# Side-chain changes in a minibinder for a DUF35 domain-containing protein

The target was a DUF35 domain-containing protein from the Terrabacteria group.

Target sequence: MTFPAVRDETSAPYFEALREGRLILRSCTRCGHVCRPDTLSCSSCHSDEITWVGSTGDGVVVSAVVDHASAPEPTVLALVELREGPWFASRILDVATASDVPVSTPVRLRITEFADGEAIPTFVLAT

Starting binder sequence: GEEEIDRRALELKEELFEAIENGDGFRIEEILDELKALLKQAPPEVVRQVIADVLKYMFKVANQ

Predicted starting complex, target first:
Amino acid sequence: MTFPAVRDETSAPYFEALREGRLILRSCTRCGHVCRPDTLSCSSCHSDEITWVGSTGDGVVVSAVVDHASAPEPTVLALVELREGPWFASRILDVATASDVPVSTPVRLRITEFADGEAIPTFVLAT
Amino acid sequence: GEEEIDRRALELKEELFEAIENGDGFRIEEILDELKALLKQAPPEVVRQVIADVLKYMFKVANQ
Repeated sequence: MTFPAVRDETSAPYFEALREGRLILRSCTRCGHVCRPDTLSCSSCHSDEITWVGSTGDGVVVSAVVDHASAPEPTVLALVELREGPWFASRILDVATASDVPVSTPVRLRITEFADGEAIPTFVLAT
Repeated sequence: GEEEIDRRALELKEELFEAIENGDGFRIEEILDELKALLKQAPPEVVRQVIADVLKYMFKVANQ
């Protein structure tokens, strides 16, 4: 799951936090549901009482696939369920195949920075 | 039963792809919440395949 792809007024805090090595999420102050960073209304109770909260960066693998189109090496892509609840689609670094990250494998955040783009959340094995 | 879960998962996949194309973040989160619930009930092969297809689609769109 991609979050957020483009910087704008509502997503700027998310990208600023990534530059500082932090992942932040949206949390509903009415019901406590934690949502994707680009969410403006709670998906559970529909409230617009949304605030930023920090993520520990800890999660587990829900699903993983290999992207063979990436060069020079295939990329392992995963859907990660963060401890706070949201699913994040991201790359698992330093693994070669999806069988290296079976369902429920613990992972932890490692933010990847680029010279010419926004930092993104990526993950490594939490060994 | 399982046929109803499979049918719902396939419906959610199509709705999710449409929500992603429309940039409808609220709808995306609702659909992901429902997929999560389906996965917990009994993860038949179709639900697992839908989740894998969703993951691939998200990366395809992100790389455009």

Every structure and binding outcome here was computed, and nothing was measured.

## 1. A52E

Ala52, in the binder's third helix, only grazed target Ser63 and Val65. The change to glutamate was predicted to be tolerated. Glu52 rested against Val65 but found no charged partner, which may explain why it added little. The starting design remained the reference.

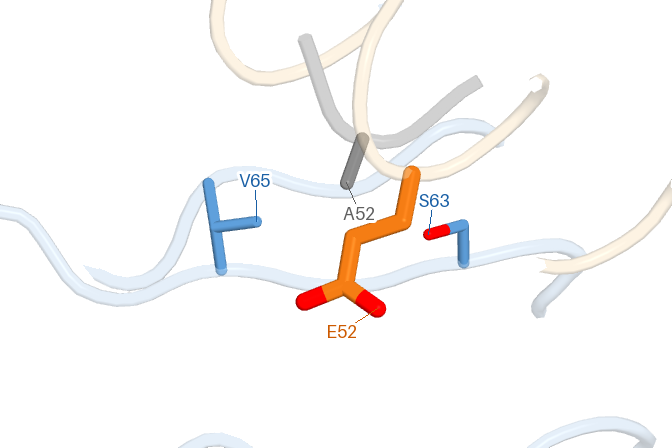
A52E beside target Ser63 and Val65, with the old side chain in gray, the new one in orange and target residues in blue. These views use one predicted model apiece and draw its polar contacts as dashes; some don't hold up in repeat predictions, and the text doesn't count them.

## 2. F26N

In the binder's second helix, Phe26 lay against target loop residues Ser41, Ser43 and His46. With asparagine there, the modelled interaction got stronger, and this mutant became the reference. Asn26 touched target Thr39 and hydrogen-bonded to Ser41 and the backbones of Leu40 and Ser41. A small amide probably suited the loop's polar groups better than a phenyl ring.

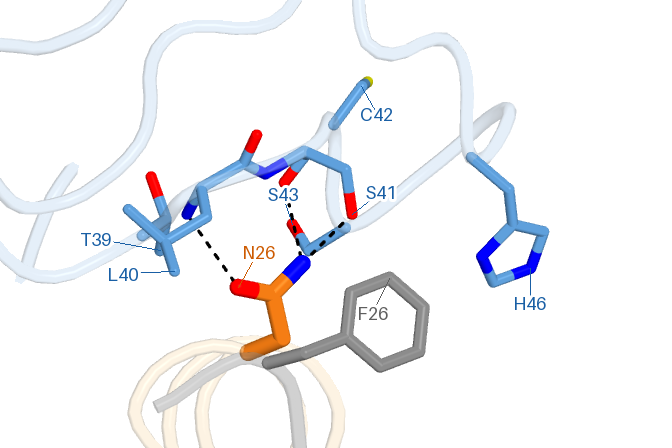
F26N with target Thr39 through Ser43 and His46.

## 3. L55M

Binder Leu55, in the third helix, sat on target strand residues Ser63 to Val65, Leu77 to Leu79, and Ala89. Methionine was predicted to diminish binding and was dropped. It kept these contacts except Ala89, while binder Met58 lost target Met1. The flexible, unbranched chain may have fitted less snugly.

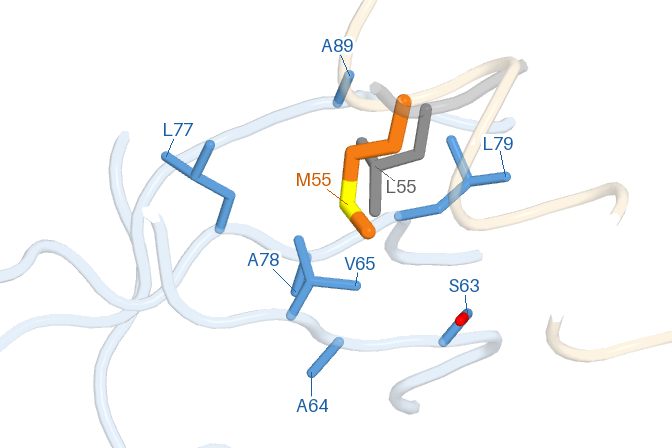
L55M with target Ser63 to Val65, Leu77 to Leu79, and Ala89.

## 4. E29Q

From the second helix, binder Glu29 touched target Cys35, Thr39 and Ser43, and held Arg36 through a salt bridge and a backbone hydrogen bond. Glutamine brought a predicted gain and was carried forward. It preserved that packing and hydrogen bond without the salt bridge. A neutral amide may be cheaper to shield from water than a carboxylate.

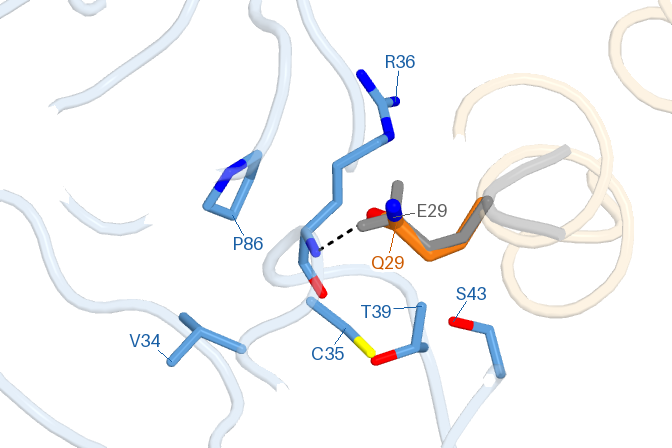
E29Q among target Cys35, Arg36, Thr39 and Ser43.

## 5. G25Y, K36V and I51H

Binder Gly25 scarcely reached target Asp38 and Thr39. Binder Lys36 and Ile51 both leaned on target Trp87, with the lysine also hydrogen-bonding to the Gly85 backbone. Changing all three gave a large predicted loss, so the reference stood.

Tyr25 met Asp38, Val36 lost the Gly85 bond, and His51 added target Val62 and Leu79. The missing bond or a polar ring among hydrophobic neighbors could have been responsible, but neither was isolated.

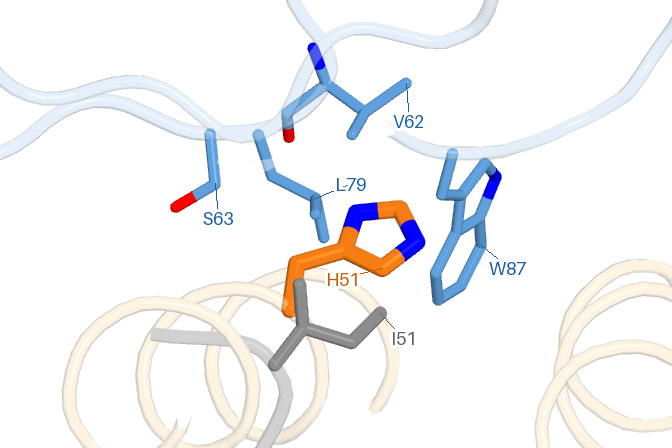
I51H with target Val62, Ser63, Leu79 and Trp87.

## 6. P44T

Pro44 lay in a binder loop, without steady target contact. Threonine was predicted to boost binding greatly, and this mutant became the reference. Thr44 made no steady contact either, so the contacts did not explain the result. Possibly the loop let the helices settle differently.

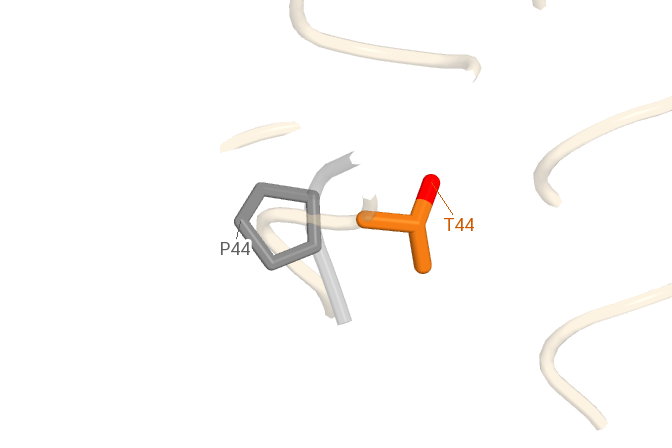
P44T, with no target residue close enough to draw.

## 7. I51L

Binder Ile51, in the third helix, rested on target Trp87. Leucine left predicted binding about level and was not adopted. It kept Trp87 and added target Leu79, suggesting that a similarly sized aliphatic chain could do the same job.

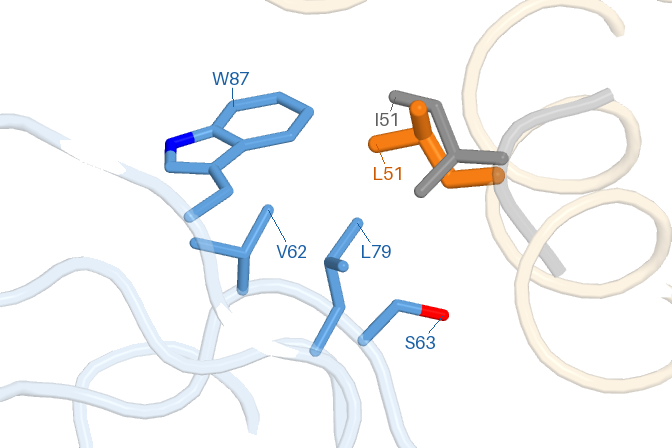
I51L near target Val62, Ser63, Leu79 and Trp87.

## 8. L39Y

Binder Leu39 met target Trp87 from the second helix. Tyrosine was predicted to be tolerated, leaving the reference unchanged. Tyr39 retained Trp87 and reached target Val62, while binder Lys40 formed a salt bridge with target Glu81. There seemed to be room for a ring but little benefit from it.

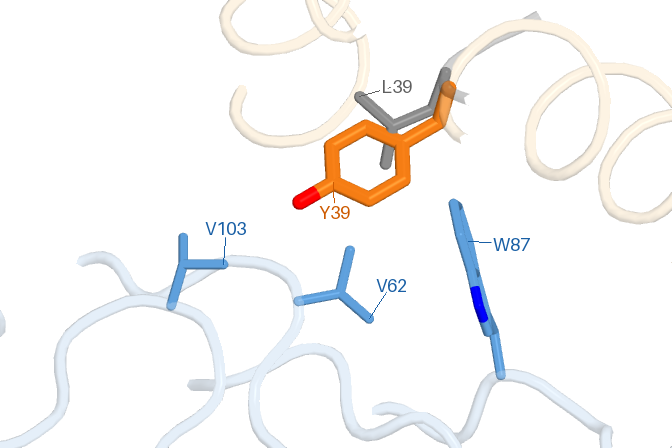
L39Y with target Val62, Trp87 and Val103.

## 9. L55F

In the reference, binder Leu55 covered target Ala64, Val65 and Leu77 to Leu79. Phenylalanine made the modelled interaction much weaker and was discarded. The ring kept those neighbors and added target Ser63, so lost contacts were not the explanation. Its rigid bulk may have sat poorly against the strands.

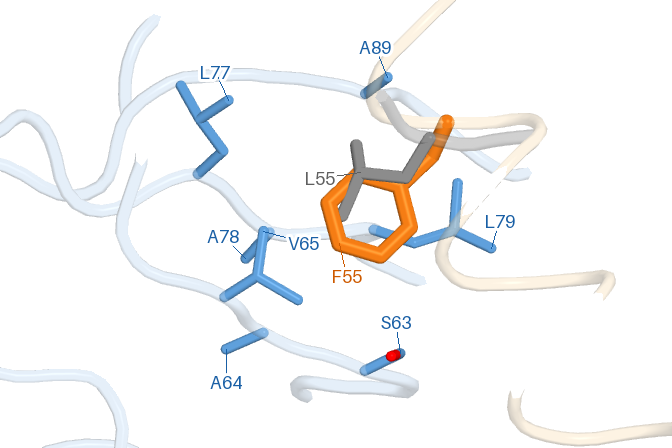
L55F against target Ser63 to Val65, Leu77 to Leu79, and Ala89.

## 10. I28W

Ile28, in the binder's second helix, lay against target Arg36. Tryptophan was predicted to be damaging, and isoleucine stayed. Trp28 kept Arg36 and reached target Phe3, but binder Ile20 lost its contact with Phe3. The large indole may have disrupted existing packing.

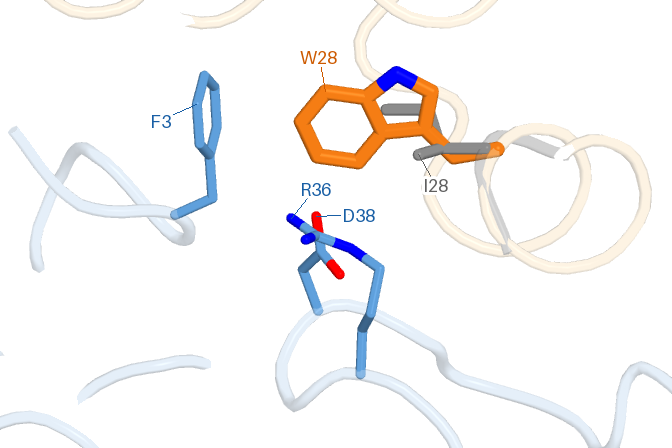
I28W with target Phe3, Arg36 and Asp38.

## 11. I31L, L55R and M58F

Binder Ile31 had no steady target contact, Leu55 lay on the strands around target Val65 and Leu79, and binder Met58 merely brushed target Met1 and Ala89. Together, the changes were predicted to be advantageous, and all entered the reference.

Leu31 still lacked a steady partner. Arg55 kept most of the strand packing and hydrogen-bonded to target Ser63, while Phe58 nestled against target Phe3, Arg36, Leu79 and Ala89. Fuller packing and the new bond were plausible contributors, though no single change could be credited.

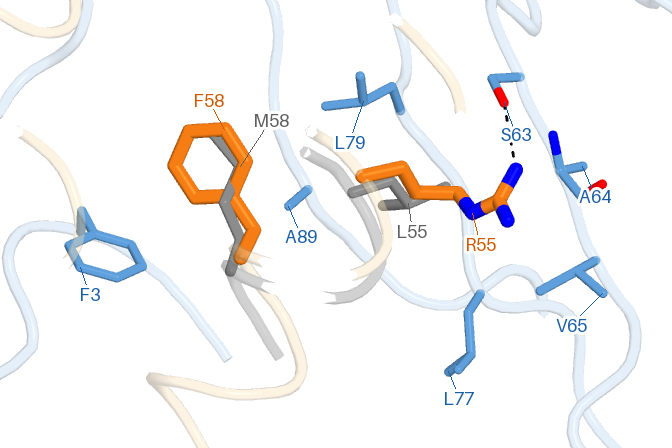
L55R and M58F with target residues including Phe3, Ser63, Leu79 and Ala89.

## 12. E30S

Binder Glu30, in the second helix, touched target Ser43 and hydrogen-bonded to His46. Predicted binding hardly moved with serine, and the reference was retained. Ser30 lost the bond and only skimmed Ser43, suggesting that these contacts contributed little.

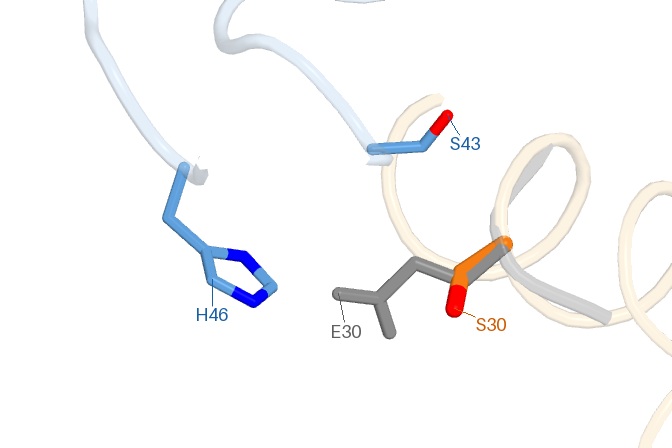
E30S beside target Ser43 and His46.

## 13. L35F, L39S and I51M

Binder Leu35, Leu39 and Ile51 all pressed against target Trp87. This mutant was predicted to diminish binding sharply and was set aside. Phe35 held the contact, Ser39 nearly lost it, and Met51 shifted to target Val62 and Ser63. The combined changes probably loosened the hydrophobic enclosure of Trp87.

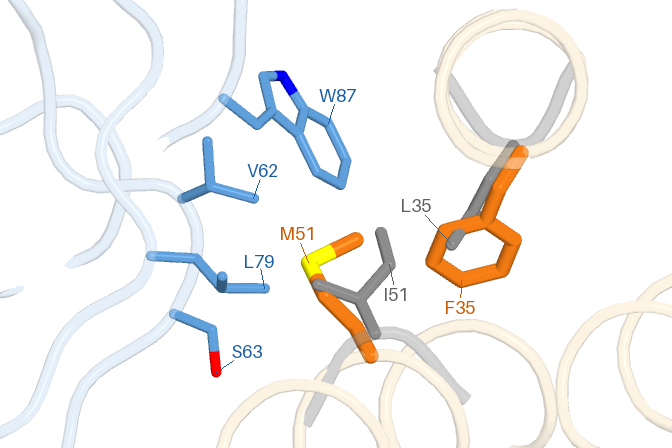
I51M and L35F with target Val62, Ser63, Leu79 and Trp87.

## 14. I51F

Here binder Ile51, still against target Trp87, was changed alone. The predicted loss was large, and the reference stayed. The mutant could not be placed confidently on the target, so its contacts were unknown. Since leucine had been tolerated, the ring may have been too bulky.

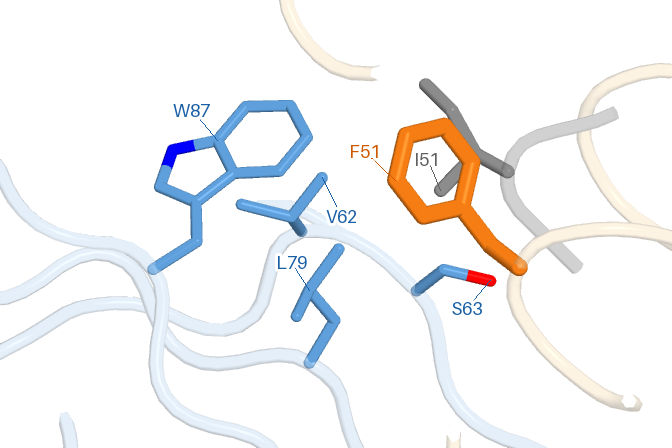
I51F with target Val62, Ser63, Leu79 and Trp87.

## 15. N26H, R55L and A62W

Binder Asn26 hydrogen-bonded to target Leu40 and Ser41, and binder Arg55 to target Ser63, while binder Ala62 touched target Met1. The modelled interaction got weaker with these changes, and none was kept.

His26 held Ser41 but lost Leu40, Leu55 gave up the Ser63 bond and regained target Leu77, and Trp62 spread over target Met1 to Phe3. The lost hydrogen bonds may have outweighed the added packing.

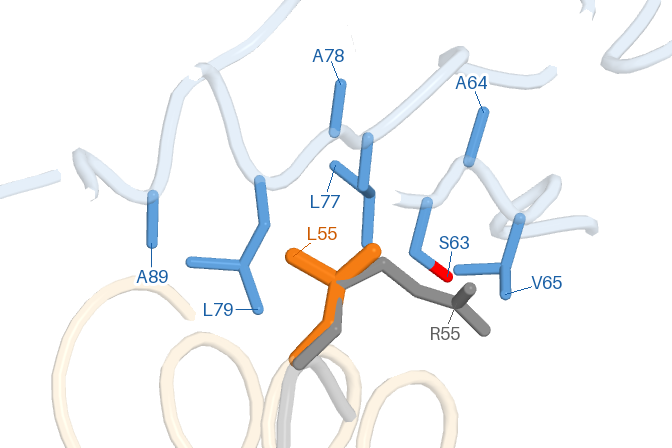
R55L with target Ser63 to Val65, Leu77 to Leu79, and Ala89.

## 16. G25N, L32Q and F59L

Binder Gly25 grazed target Asp38 and Thr39, binder Leu32 touched target Trp87, and binder Phe59 covered target Leu77, Ala89 and Ser90. The combination was predicted to be severely damaging and was rejected.

Asn25 hydrogen-bonded to the Asp38 backbone, Gln32 stayed on Trp87, and Leu59 lost Ser90. Binder Leu39 and Phe58 also shed contacts. Added polarity beside Trp87 and thinner strand packing were possible causes that this mutant could not separate.

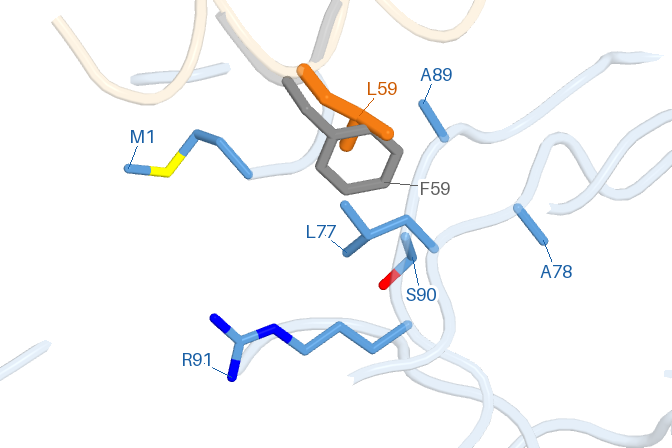
F59L with target residues including Leu77, Ala89 and Ser90.

## The final design and what the target favors

The best design was mutant 11, carrying F26N, E29Q, I31L, P44T, L55R and M58F. It showed a large predicted gain over the start, and its interface was modelled confidently.

Final binder sequence: GEEEIDRRALELKEELFEAIENGDGNRIQELLDELKALLKQAPTEVVRQVIADVRKYFFKVANQ

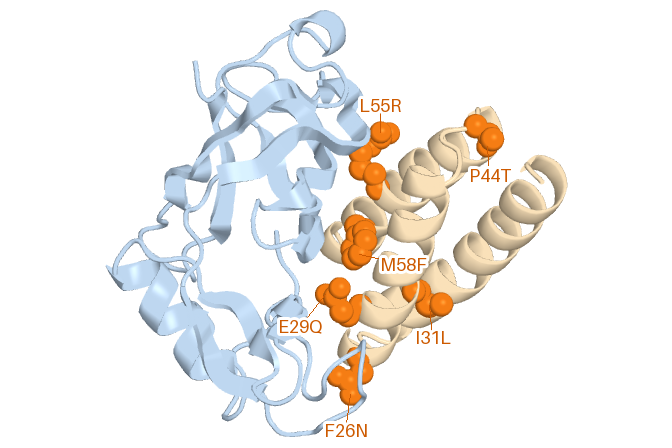
The final complex, with the target in pale blue, the binder in pale orange and side chains that differ from the start as orange spheres.

Along the target's polar stretch from His33 to Ser43, the predictions favored neutral amides at binder positions 26 and 29, which hydrogen-bonded to its backbone. Binder Asp33 added hydrogen bonds but was never varied, and Glu30 appeared dispensable.

Around target Trp87, they favored aliphatic side chains at binder positions 32, 35, 39 and 51, alongside Lys36, with tyrosine tolerated at 39. On the target's strands, the preferred combination was binder Arg55, offering a long aliphatic stem and a polar tip, with aromatic Phe58 and Phe59. Away from the interface, threonine was strongly favored over proline at binder position 44.

The predictions argued against phenylalanine at binder positions 51 and 55, methionine at 55 and tryptophan at 28. Less certainly, because the evidence came from combined changes, they disfavored polar replacements in the hydrophobic cluster around target Trp87.